Shaping a nanobody for a site of helices and loops

How does a protein grip a surface that is greasy in one place and polar right beside it? The site considered here, on bacterial 5-formyltetrahydrofolate cyclo-ligase, combines helical stretches rich in alanine and leucine with loops bearing glutamate and glutamine. A binder has to cover the hydrocarbon without stranding polar groups away from water. The structures described here are computed, and every effect on binding is likewise a prediction rather than a measurement.

The target sequence: MRDEGLVPAITTKQKLRRHFRQLRREQSCLFPAIRAAVEADMEAAHRPLSSDQMIGIYWPLADEVDLRALRQQGPVALPVADGQGGLVYRHWAVDSENAQILKPDGCGIPAPAEGRTLRPEQLACLLVPALAIDRQGVRLGYGGGYYDRLRQQTPWRAVRALAVLSSACITDTPLPRDPWDIPFDGWISEQGPGRPQGTTAS

The starting nanobody: QLQLVESGGGLVQAGGSLRLSCTASGSVKGMGWFRQGPGKEREFVAYIRVGDGRTYYADSVKGRFTISRDNAKNTLYLQMNSLKSEDTAVYYCAALDGDNPGKLVWGKGTRVTVSS

Co-folded model of the target and the binder:
């Protein structure tokens, strides 16, 4: 297949991911402050939850904010990838007698190996890692599309989704948006929670 | 360009106290203290948001260290009490530049040595 001239448009996401990975790495010293901001916002939003609701978190990669301590505030769920583009959530139980065993999921990420798949109404919100987010809520992720495919399902679209990242990675420059990219409902950084505003000028 | 100047480091006996200061030359959105001990990576100590004054601490310093800010002097403080030998480090002030969103600026550091 021959190049048709303006190849930069095809590589734009790759350049952006490289840029924001580097920027996130340079800001990783602030991850404890981001974690504390998430804990504070979840404490305010956690109470009161219905008895069957919990917060969706994630298992942290090496360069992601570690939110596992949120289990101490209340029930949390982890995503479970099937390796074929599908994603479900399962409770990460804190039973002291029978500590739940995590095993690699279909993408090799530790996840609850057993237990009931949660319905979307059981998730009060989803905390999702991101390389960047723009002021319209367009998230730049790693390119696997798992969260995008989940959120294309109408019941999951109703679940509040918040990106967790450094404020350096919240960009005023609009990010590329594919038709299937559902804007996130907001973000949490070391500056606290933020929401899409619809304009970069204000 | 935002500049940060730390002061207050020195030699102190275990169990003693020191107060670090960091003065910023311009607008900031948040400020923090970080430290790098001998042979260790730089680690978070404490952070304060400028807008609402909310503070965050590393577990290793909770209850012993207090971060605060004087708005009029544009100066950040770290009160360090009950110092331990493992608190020995170069302490760095860092700030989020208020005029350059997302830009983190670092001071040159001030050395704290806790003798046993």
């Amino acid at each position: 297949m021959r190049d048709e001239g303006l190849v930069p448009a095809i590589t734009t996401k790759q350049k952006l991911r490289r840029h924001f990975r580097q920027l996130r790495r340079e800001q990783s010293c602030l991850f404890p402050a981001i974690r504390a901001a998430v804990e504070a916002d979840m404490e305010a939003a956690h109470r009161p939850l219905s008895s069957d609701q919990m917060i969706g978190i994630y298992w942290p990669l090496a360069d992601e904010v570690d939110l596992r301590a949120l289990r101490q505030q209340g029930p949390v769920a982890l995503p479970v990838a099937d390796g074929q583009g599908g994603l479900v959530y399962r409770h990460w139980a804190v039973d002291s007698e029978n500590a739940q065993i995590l095993k690699p999921d279909g993408c090799g990420i530790p996840a609850p190996a057993e237990g009931r798949t949660l319905r979307p109404e059981q998730l009060a919100c989803l905390l999702v890692p991101a390389l960047a987010i723009d002021r319209q809520g367009v998230r730049l992720g790693y390119g696997g599309g798992y969260y995008d495919r989940l959120r294309q399902q109408t019941p999951w679209r109703a679940v509040r989704a918040l990106a967790v990242l450094s404020s350096a990675c919240i960009t005023d420059t609009p990010l590329p948006r594919d038709p299937w990219d559902i804007p996130f409902d907001g973000w949490i950084s070391e500056q606290g929670p933020g929401r899409p505003q619809g304009t970069t000028a204000s | 360009q935002l500049q940060l100047v730390e002061s207050g480091g020195g030699l102190v006996q275990a169990g003693g106290s020191l107060r670090l200061s960091c003065t910023a030359s311009g607008s900031v959105k948040g400020m923090g203290w970080f430290r790098q001990g001998p042979g260790k990576e730089r680690e978070f100590v404490a952070y304060i948001r400028v807008g609402d004054g909310r503070t965050y601490y590393a577990d290793s310093v909770k209850g012993r260290f207090t971060i605060s800010r004087d708005n009029a002097k544009n100066t950040l403080y770290l009160q360090m009490n009950s110092l331990k030998s493992e608190d020995t480090a170069v302490y760095y002030c860092a700030a989020l530049d208020g005029d350059n969103p997302g830009k983190l600026v670092w001071g040159k550091g001030t050395r704290v040595t806790v003798s046993s």

Residues are numbered sequentially along each chain, with no antibody numbering scheme. At the start, binder Phe34, Leu104 and Trp106 gather around target Cys29 and Leu30, while binder Phe44 rests on target Pro32 and binder Tyr56 on target Ala36 and Ala37. Binder Arg49 and Leu96 face the target loop carrying Glu190 and Gln191, and binder Tyr47 spans helix and loop. Each candidate is made from the running best and compared with it, beginning with this design.

What happens if the binder takes Arg49Tyr together with Leu96Lys? Prediction: binding becomes far less likely, by the model. Arg49 lies against target Gln191 and Leu96 against Glu190 and Gln191, but the candidate has no reliable placement. A lysine near glutamate might look attractive, yet burying its charge can be costly. Either substitution could be responsible.

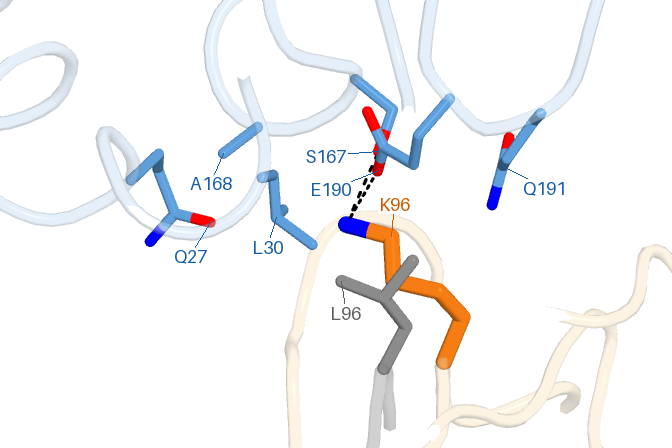
Leu96Lys is shown near target Leu30, Glu190 and Gln191, with the old side chain gray, the new one orange and target residues blue. Here and below, any dashes link polar atoms that lie close in one sampled model; the text follows the consensus of the predictions, so the two can differ.

What about Arg54Gly in CDR2, the second variable loop, with Leu96Ile at the base of CDR3? Prediction: the pair is expected to enhance affinity, and it becomes the running best. Arg54 only grazes target Ala40, and glycine makes no lasting contact. Ile96 keeps target Glu190 and trades Gln191 for Leu30, while binder Arg49 gains target Gly192. Isoleucine branches closer to the backbone, a shape that may suit the hydrophobic Leu30, though the credit cannot be divided between the substitutions.

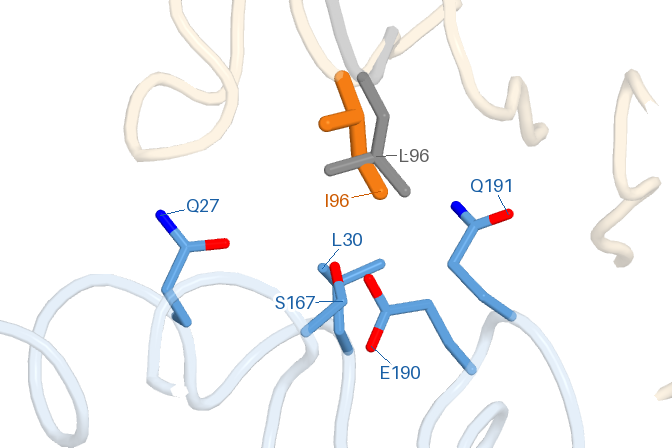
Leu96Ile is shown with target Leu30, Glu190 and Gln191.

How does the binder respond to Tyr47Lys, just before CDR2? Prediction: modelled binding is much weaker. Tyr47 lies across target Leu30, Ala33 and Glu190, and with lysine the model finds no convincing complex. A flexible, charged chain probably cannot replace a broad ring over leucine and alanine, even with an acid nearby.

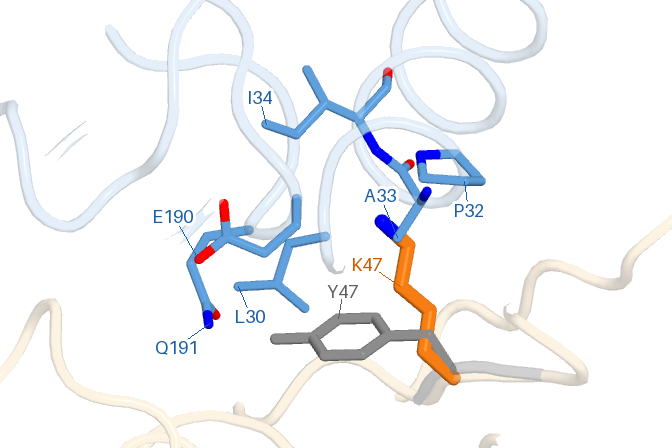
Tyr47Lys is laid onto the earlier design's pose beside target Leu30, Ala33 and Glu190.

Suppose Tyr47Lys comes with Lys29Tyr in CDR1: what then? Prediction: this candidate is far less likely to bind, by the model. Binder Lys29 only brushes target Gln191, whereas Tyr47 is central, and the new complex is too uncertain to interpret. An aromatic ring added at the margin apparently does not make up for one removed from the middle.

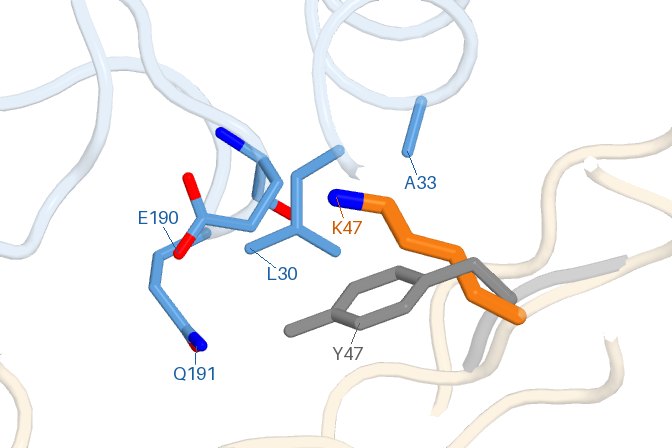
Tyr47Lys is overlaid on the earlier pose, with target Leu30, Ala33, Glu190 and Gln191.

What does Tyr56Ser, just beyond CDR2, do on its own? Prediction: computed binding is stronger, and Ser56 joins Gly54 and Ile96 in the running best. The tyrosine presses on target Ala36 and Ala37, while serine only skims Ala33 and Ala36. Less contact therefore accompanies a better result. Perhaps the small side chain lets its neighbours settle against the target: in this design, binder Arg49 also reaches target Glu190.

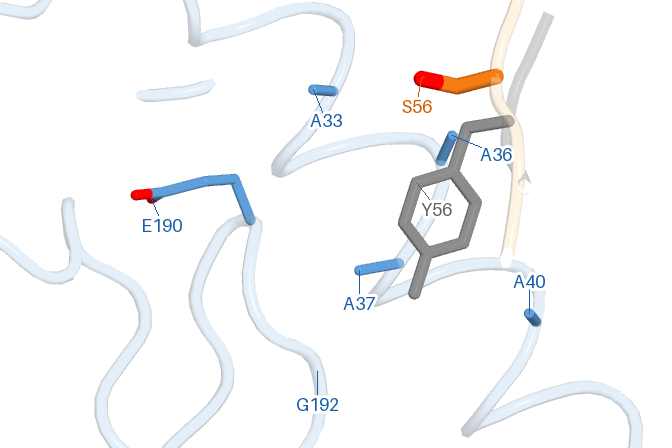
Tyr56Ser is shown beside target Ala33, Ala36 and Ala37.

Where does Ser56Tyr lead when paired with Pro101Val in CDR3? Prediction: a large reduction in affinity is expected. The restored ring returns to target Ala36 and Ala37, and binder Arg49 loses target Glu190. Valine gives up the light touch of proline on target Ala168. This agrees with a preference for serine at 56, although losing the backbone restraint of proline may also contribute.

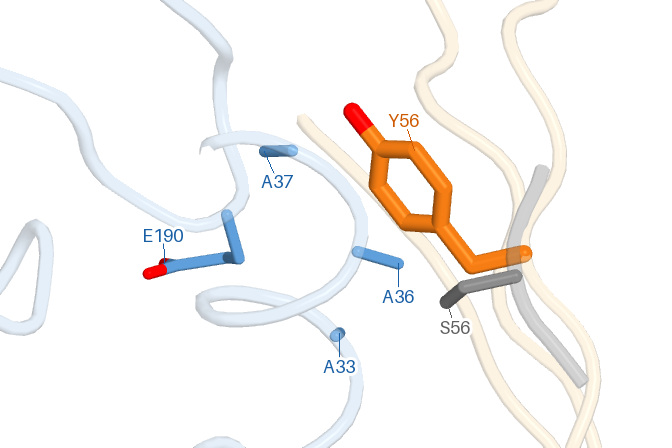
Ser56Tyr is shown with target Ala33, Ala36, Ala37 and Glu190.

How do two hydrophobic substitutions in CDR3, Pro101Leu and Leu104Met, fare? Prediction: modelled binding is far weaker. Met104 keeps the contact of leucine with target Leu30 and extends to Gln27 and Cys29, but Leu101 finds no stable partner. Binder Arg49 also loses target Gly192, and the backbone of binder Gly102 loses its hydrogen bond to target Gln27. The loop may shift in a way that the wider reach of methionine cannot repay.

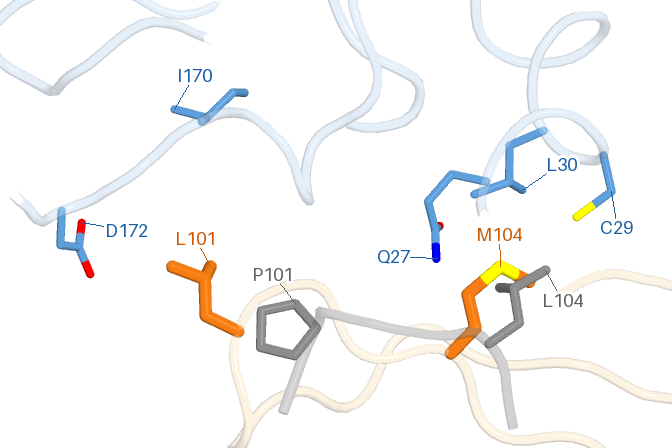
Leu104Met and Pro101Leu are shown with target Gln27, Cys29, Leu30 and Ile170.

What if two binder glycines gain side chains, through Gly30Asn and Gly102His? Prediction: the model makes binding much less likely. In the running best, Gly30 sits at the edge of target Gln191 and Gly102 hydrogen-bonds to target Gln27. The candidate cannot be placed with confidence. Glycine permits tight approaches and unusual backbone angles, but this pair alone cannot say which position needs that freedom.

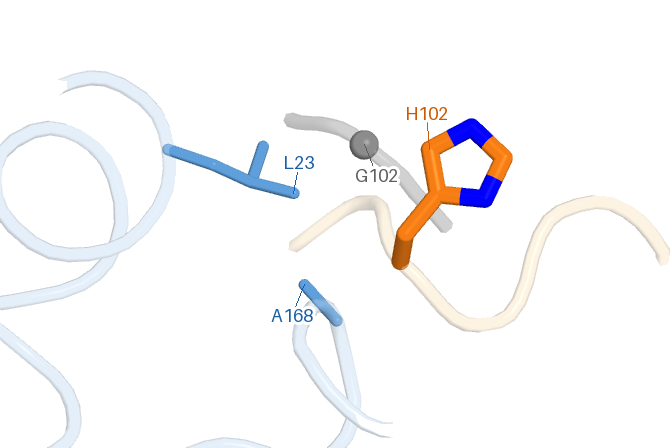
Gly102His is shown near target Leu23 and Ala168.

What is the effect of Arg49Tyr alone, in CDR2? Prediction: it is expected to reduce affinity sharply. Arg49 runs along target Glu190, Gln191 and Gly192, and tyrosine leaves no trustworthy bound arrangement. Here the substitution is isolated, which suggests that a long, flexible, positive side chain suits this acidic loop better than a rigid, neutral ring.

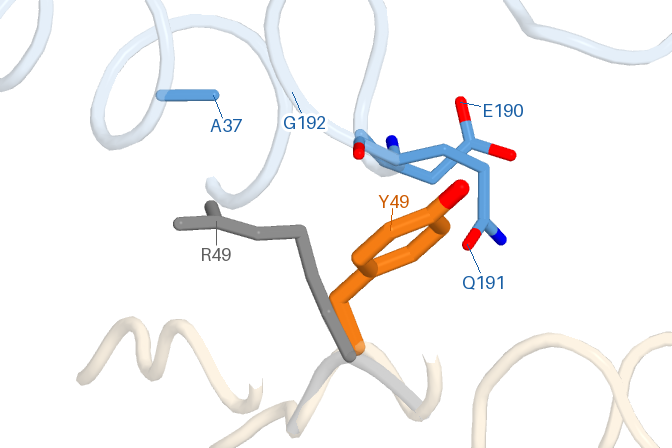
Arg49Tyr is laid onto the earlier pose beside target Glu190, Gln191 and Gly192.

And if Arg49Tyr is combined with Ser56Tyr? Prediction: computed binding is again far weaker. Neither ring can be assigned dependable contacts to replace those of Arg49 on the target loop or Ser56 near target Ala33 and Ala36. Each tyrosine is disfavored in a separate comparison, and nothing suggests that they rescue one another.

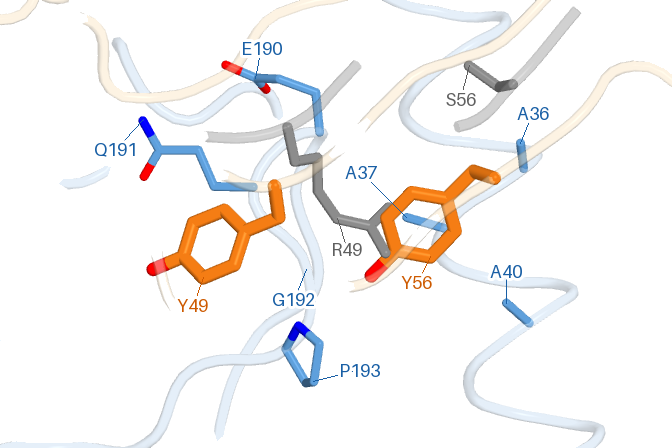
Arg49Tyr and Ser56Tyr are shown with target Ala36, Ala37, Glu190 and Gln191.

What follows from Tyr47Arg with Ser56Met? Prediction: the candidate is much less likely to bind, by the model. In the running best, Tyr47 covers target Leu30, Ala33 and Glu190 and also hydrogen-bonds to Gln191. After the substitutions, no clear binding geometry emerges. Arginine may bring charge too near the nonpolar helix face, and methionine may crowd the room that serine leaves.

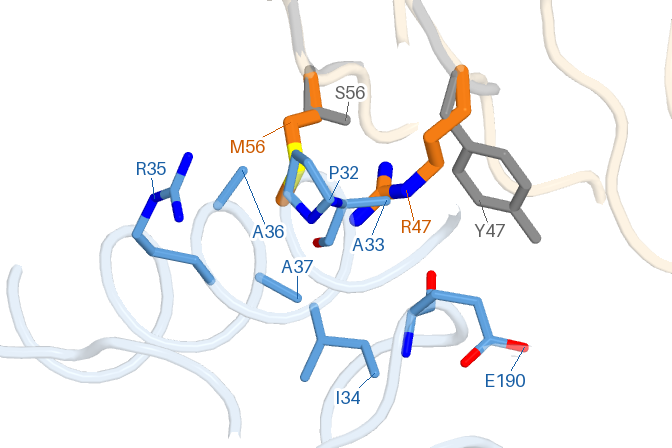
Tyr47Arg and Ser56Met are overlaid on the earlier pose, near target Ala33, Ala36, Ala37 and Glu190.

How does Tyr47Arg behave alongside Pro101Thr? Prediction: expected affinity falls steeply. The packing and hydrogen bond of Tyr47 are given up, along with the faint contact of Pro101 with target Ala168, and the placement is again uncertain. Arginine at 47 is not isolated, but both pairs echo the result for lysine.

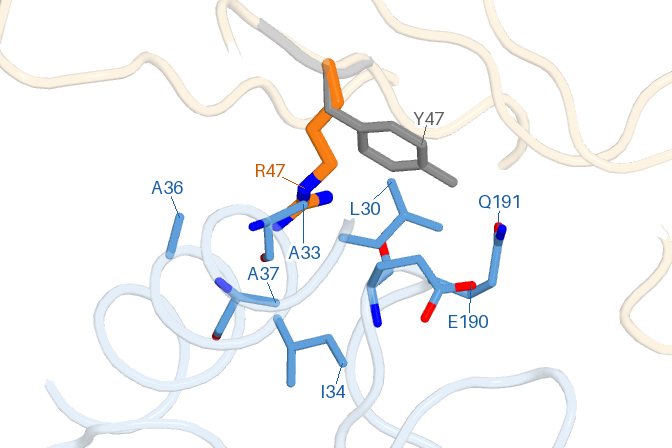
Tyr47Arg is set onto the earlier pose with target Leu30, Ala33, Glu190 and Gln191.

What does Gly30Ser do by itself in CDR1? Prediction: modelled binding is much weaker. Serine turns a glancing contact with target Gln191 into a hydrogen bond. Meanwhile binder Ile96 loses target Glu190, and binder Gly102 loses its bond to target Gln27. A new hydrogen bond need not be a net gain, and here the added side chain may disturb how the binder sits.

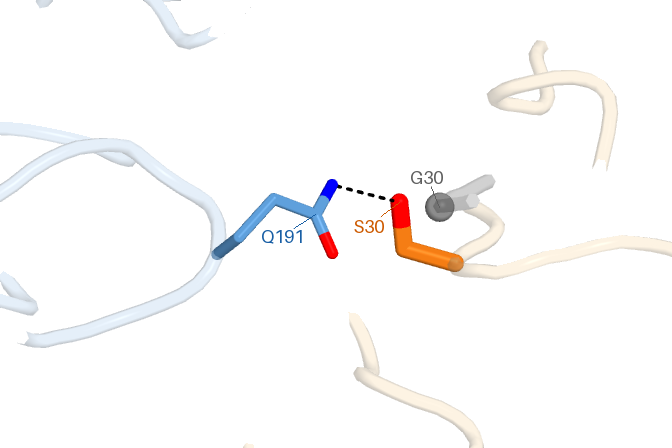
Gly30Ser is shown beside target Gln191.

How does the binder fare with Tyr47Trp and Arg49Gly together? Prediction: it is far less likely to bind, by the model. Both original residues meet target Glu190 and Gln191, and the candidate has no dependable placement. Tryptophan stays aromatic but is bulkier and lacks the hydroxyl, while glycine removes the whole side chain that follows the target loop. Either change could account for the loss.

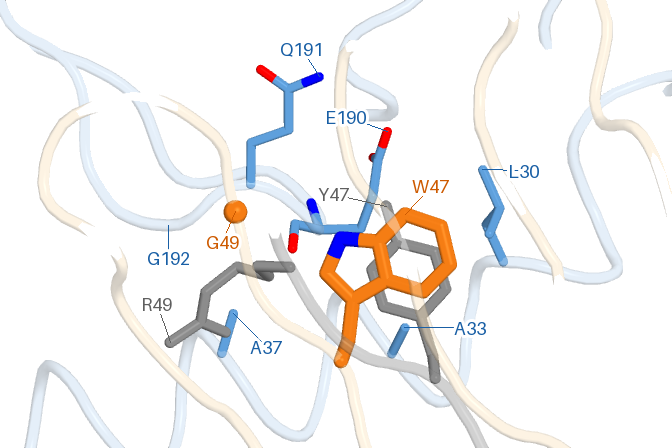
Tyr47Trp and Arg49Gly are shown with target Leu30, Ala33, Glu190, Gln191 and Gly192.

What comes of Ile96Met with Lys103Leu, both in CDR3? Prediction: the pair is expected to reduce affinity greatly. Met96 contacts target Glu190 and Gln191, as the original leucine does, and misses Leu30. Leu103 loses the slight contact of lysine with target Gln27, and the bond from binder Gly102 to that residue disappears. This fits a benefit from isoleucine reaching Leu30, without separating the two substitutions.

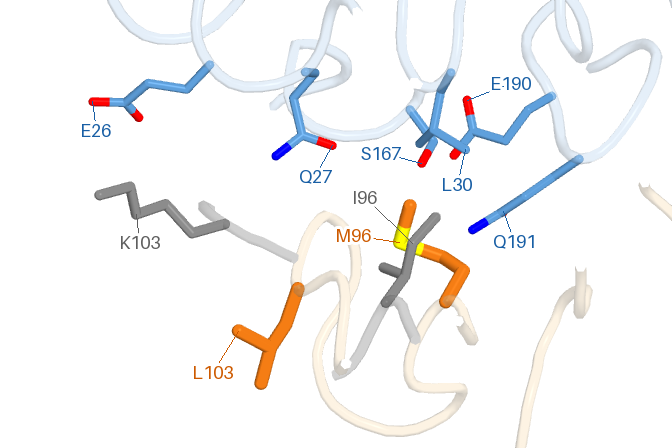
Ile96Met and Lys103Leu are shown with target Gln27, Leu30, Glu190 and Gln191.

What does Gly102His do when it is the only substitution? Prediction: computed binding is essentially unchanged, and the running best keeps its glycine. The backbone hydrogen bond to target Gln27 gives way to packing against target Ala168 and a hydrogen bond to the backbone of that alanine, apparently an even exchange. Since histidine is tolerated here, Gly30Asn becomes the likelier cause of the loss when the two are paired.

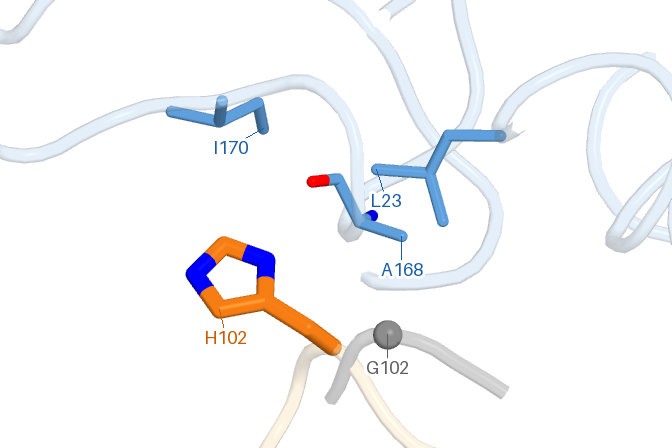
Gly102His is shown beside target Leu23, Ala168 and Ile170.

Where does Gly54Arg lead in combination with Gly102Thr? Prediction: modelled binding is stronger, and this candidate becomes the running best. Thr102 keeps the backbone hydrogen bond to target Gln27 and adds contacts with target Leu23 and Ala168. The restored Arg54 merely grazes target Ala40, and binder Arg49 loses target Gly192. The compact threonine may reach nonpolar surface without the exchange that histidine makes, though its effect is not isolated from that of the arginine.

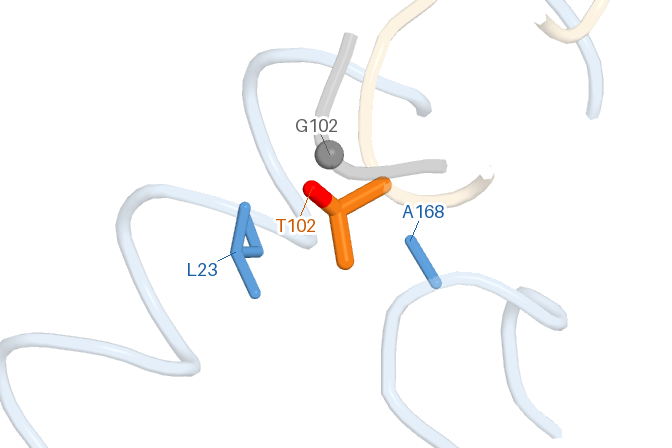
Gly102Thr is shown with target Leu23 and Ala168.

This last candidate is the best of the series. It differs from the start by Tyr56Ser, Leu96Ile and Gly102Thr, with position 54 back at arginine. Its predicted binding is far stronger than that of the starting design, and its interface is modelled with confidence.

The final nanobody: QLQLVESGGGLVQAGGSLRLSCTASGSVKGMGWFRQGPGKEREFVAYIRVGDGRTSYADSVKGRFTISRDNAKNTLYLQMNSLKSEDTAVYYCAAIDGDNPTKLVWGKGTRVTVSS

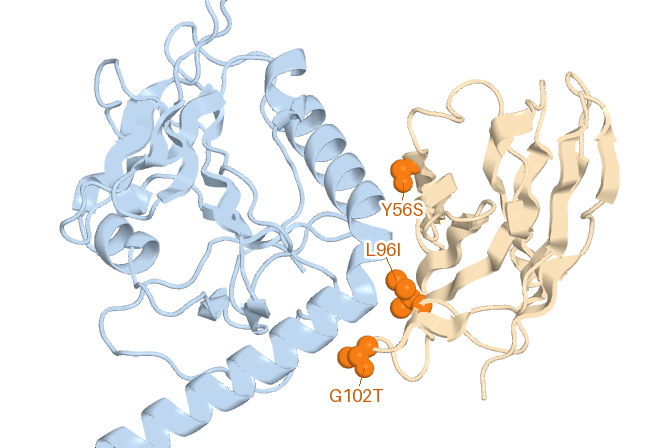
The whole final complex is shown with the target pale blue, the binder pale orange and the side chains that differ from the start as orange spheres.

What, then, does this target want from a binder? The predictions favor a hydrophobic cover over target Cys29, Leu30, Pro32 and Ala33, supplied by binder Phe34, Phe44, Leu104 and Trp106. Between helix and loop they favor the ring and hydroxyl of binder Tyr47 and the branched Ile96, with the long, positive Arg49 along target Glu190 and Gln191. At the margins they favor a small serine at binder position 56, glycine at 30, and a threonine at 102 that meets target Leu23 and Ala168 while keeping its backbone bond to Gln27.

They disfavor positive charge at binder position 47, tyrosine at 49 or 56, and the side chains tried at 30. Binder Pro101 is probably worth keeping, although it is only ever replaced alongside another substitution. Above all, the predictions favor added contacts that leave the rest of the interface largely in place.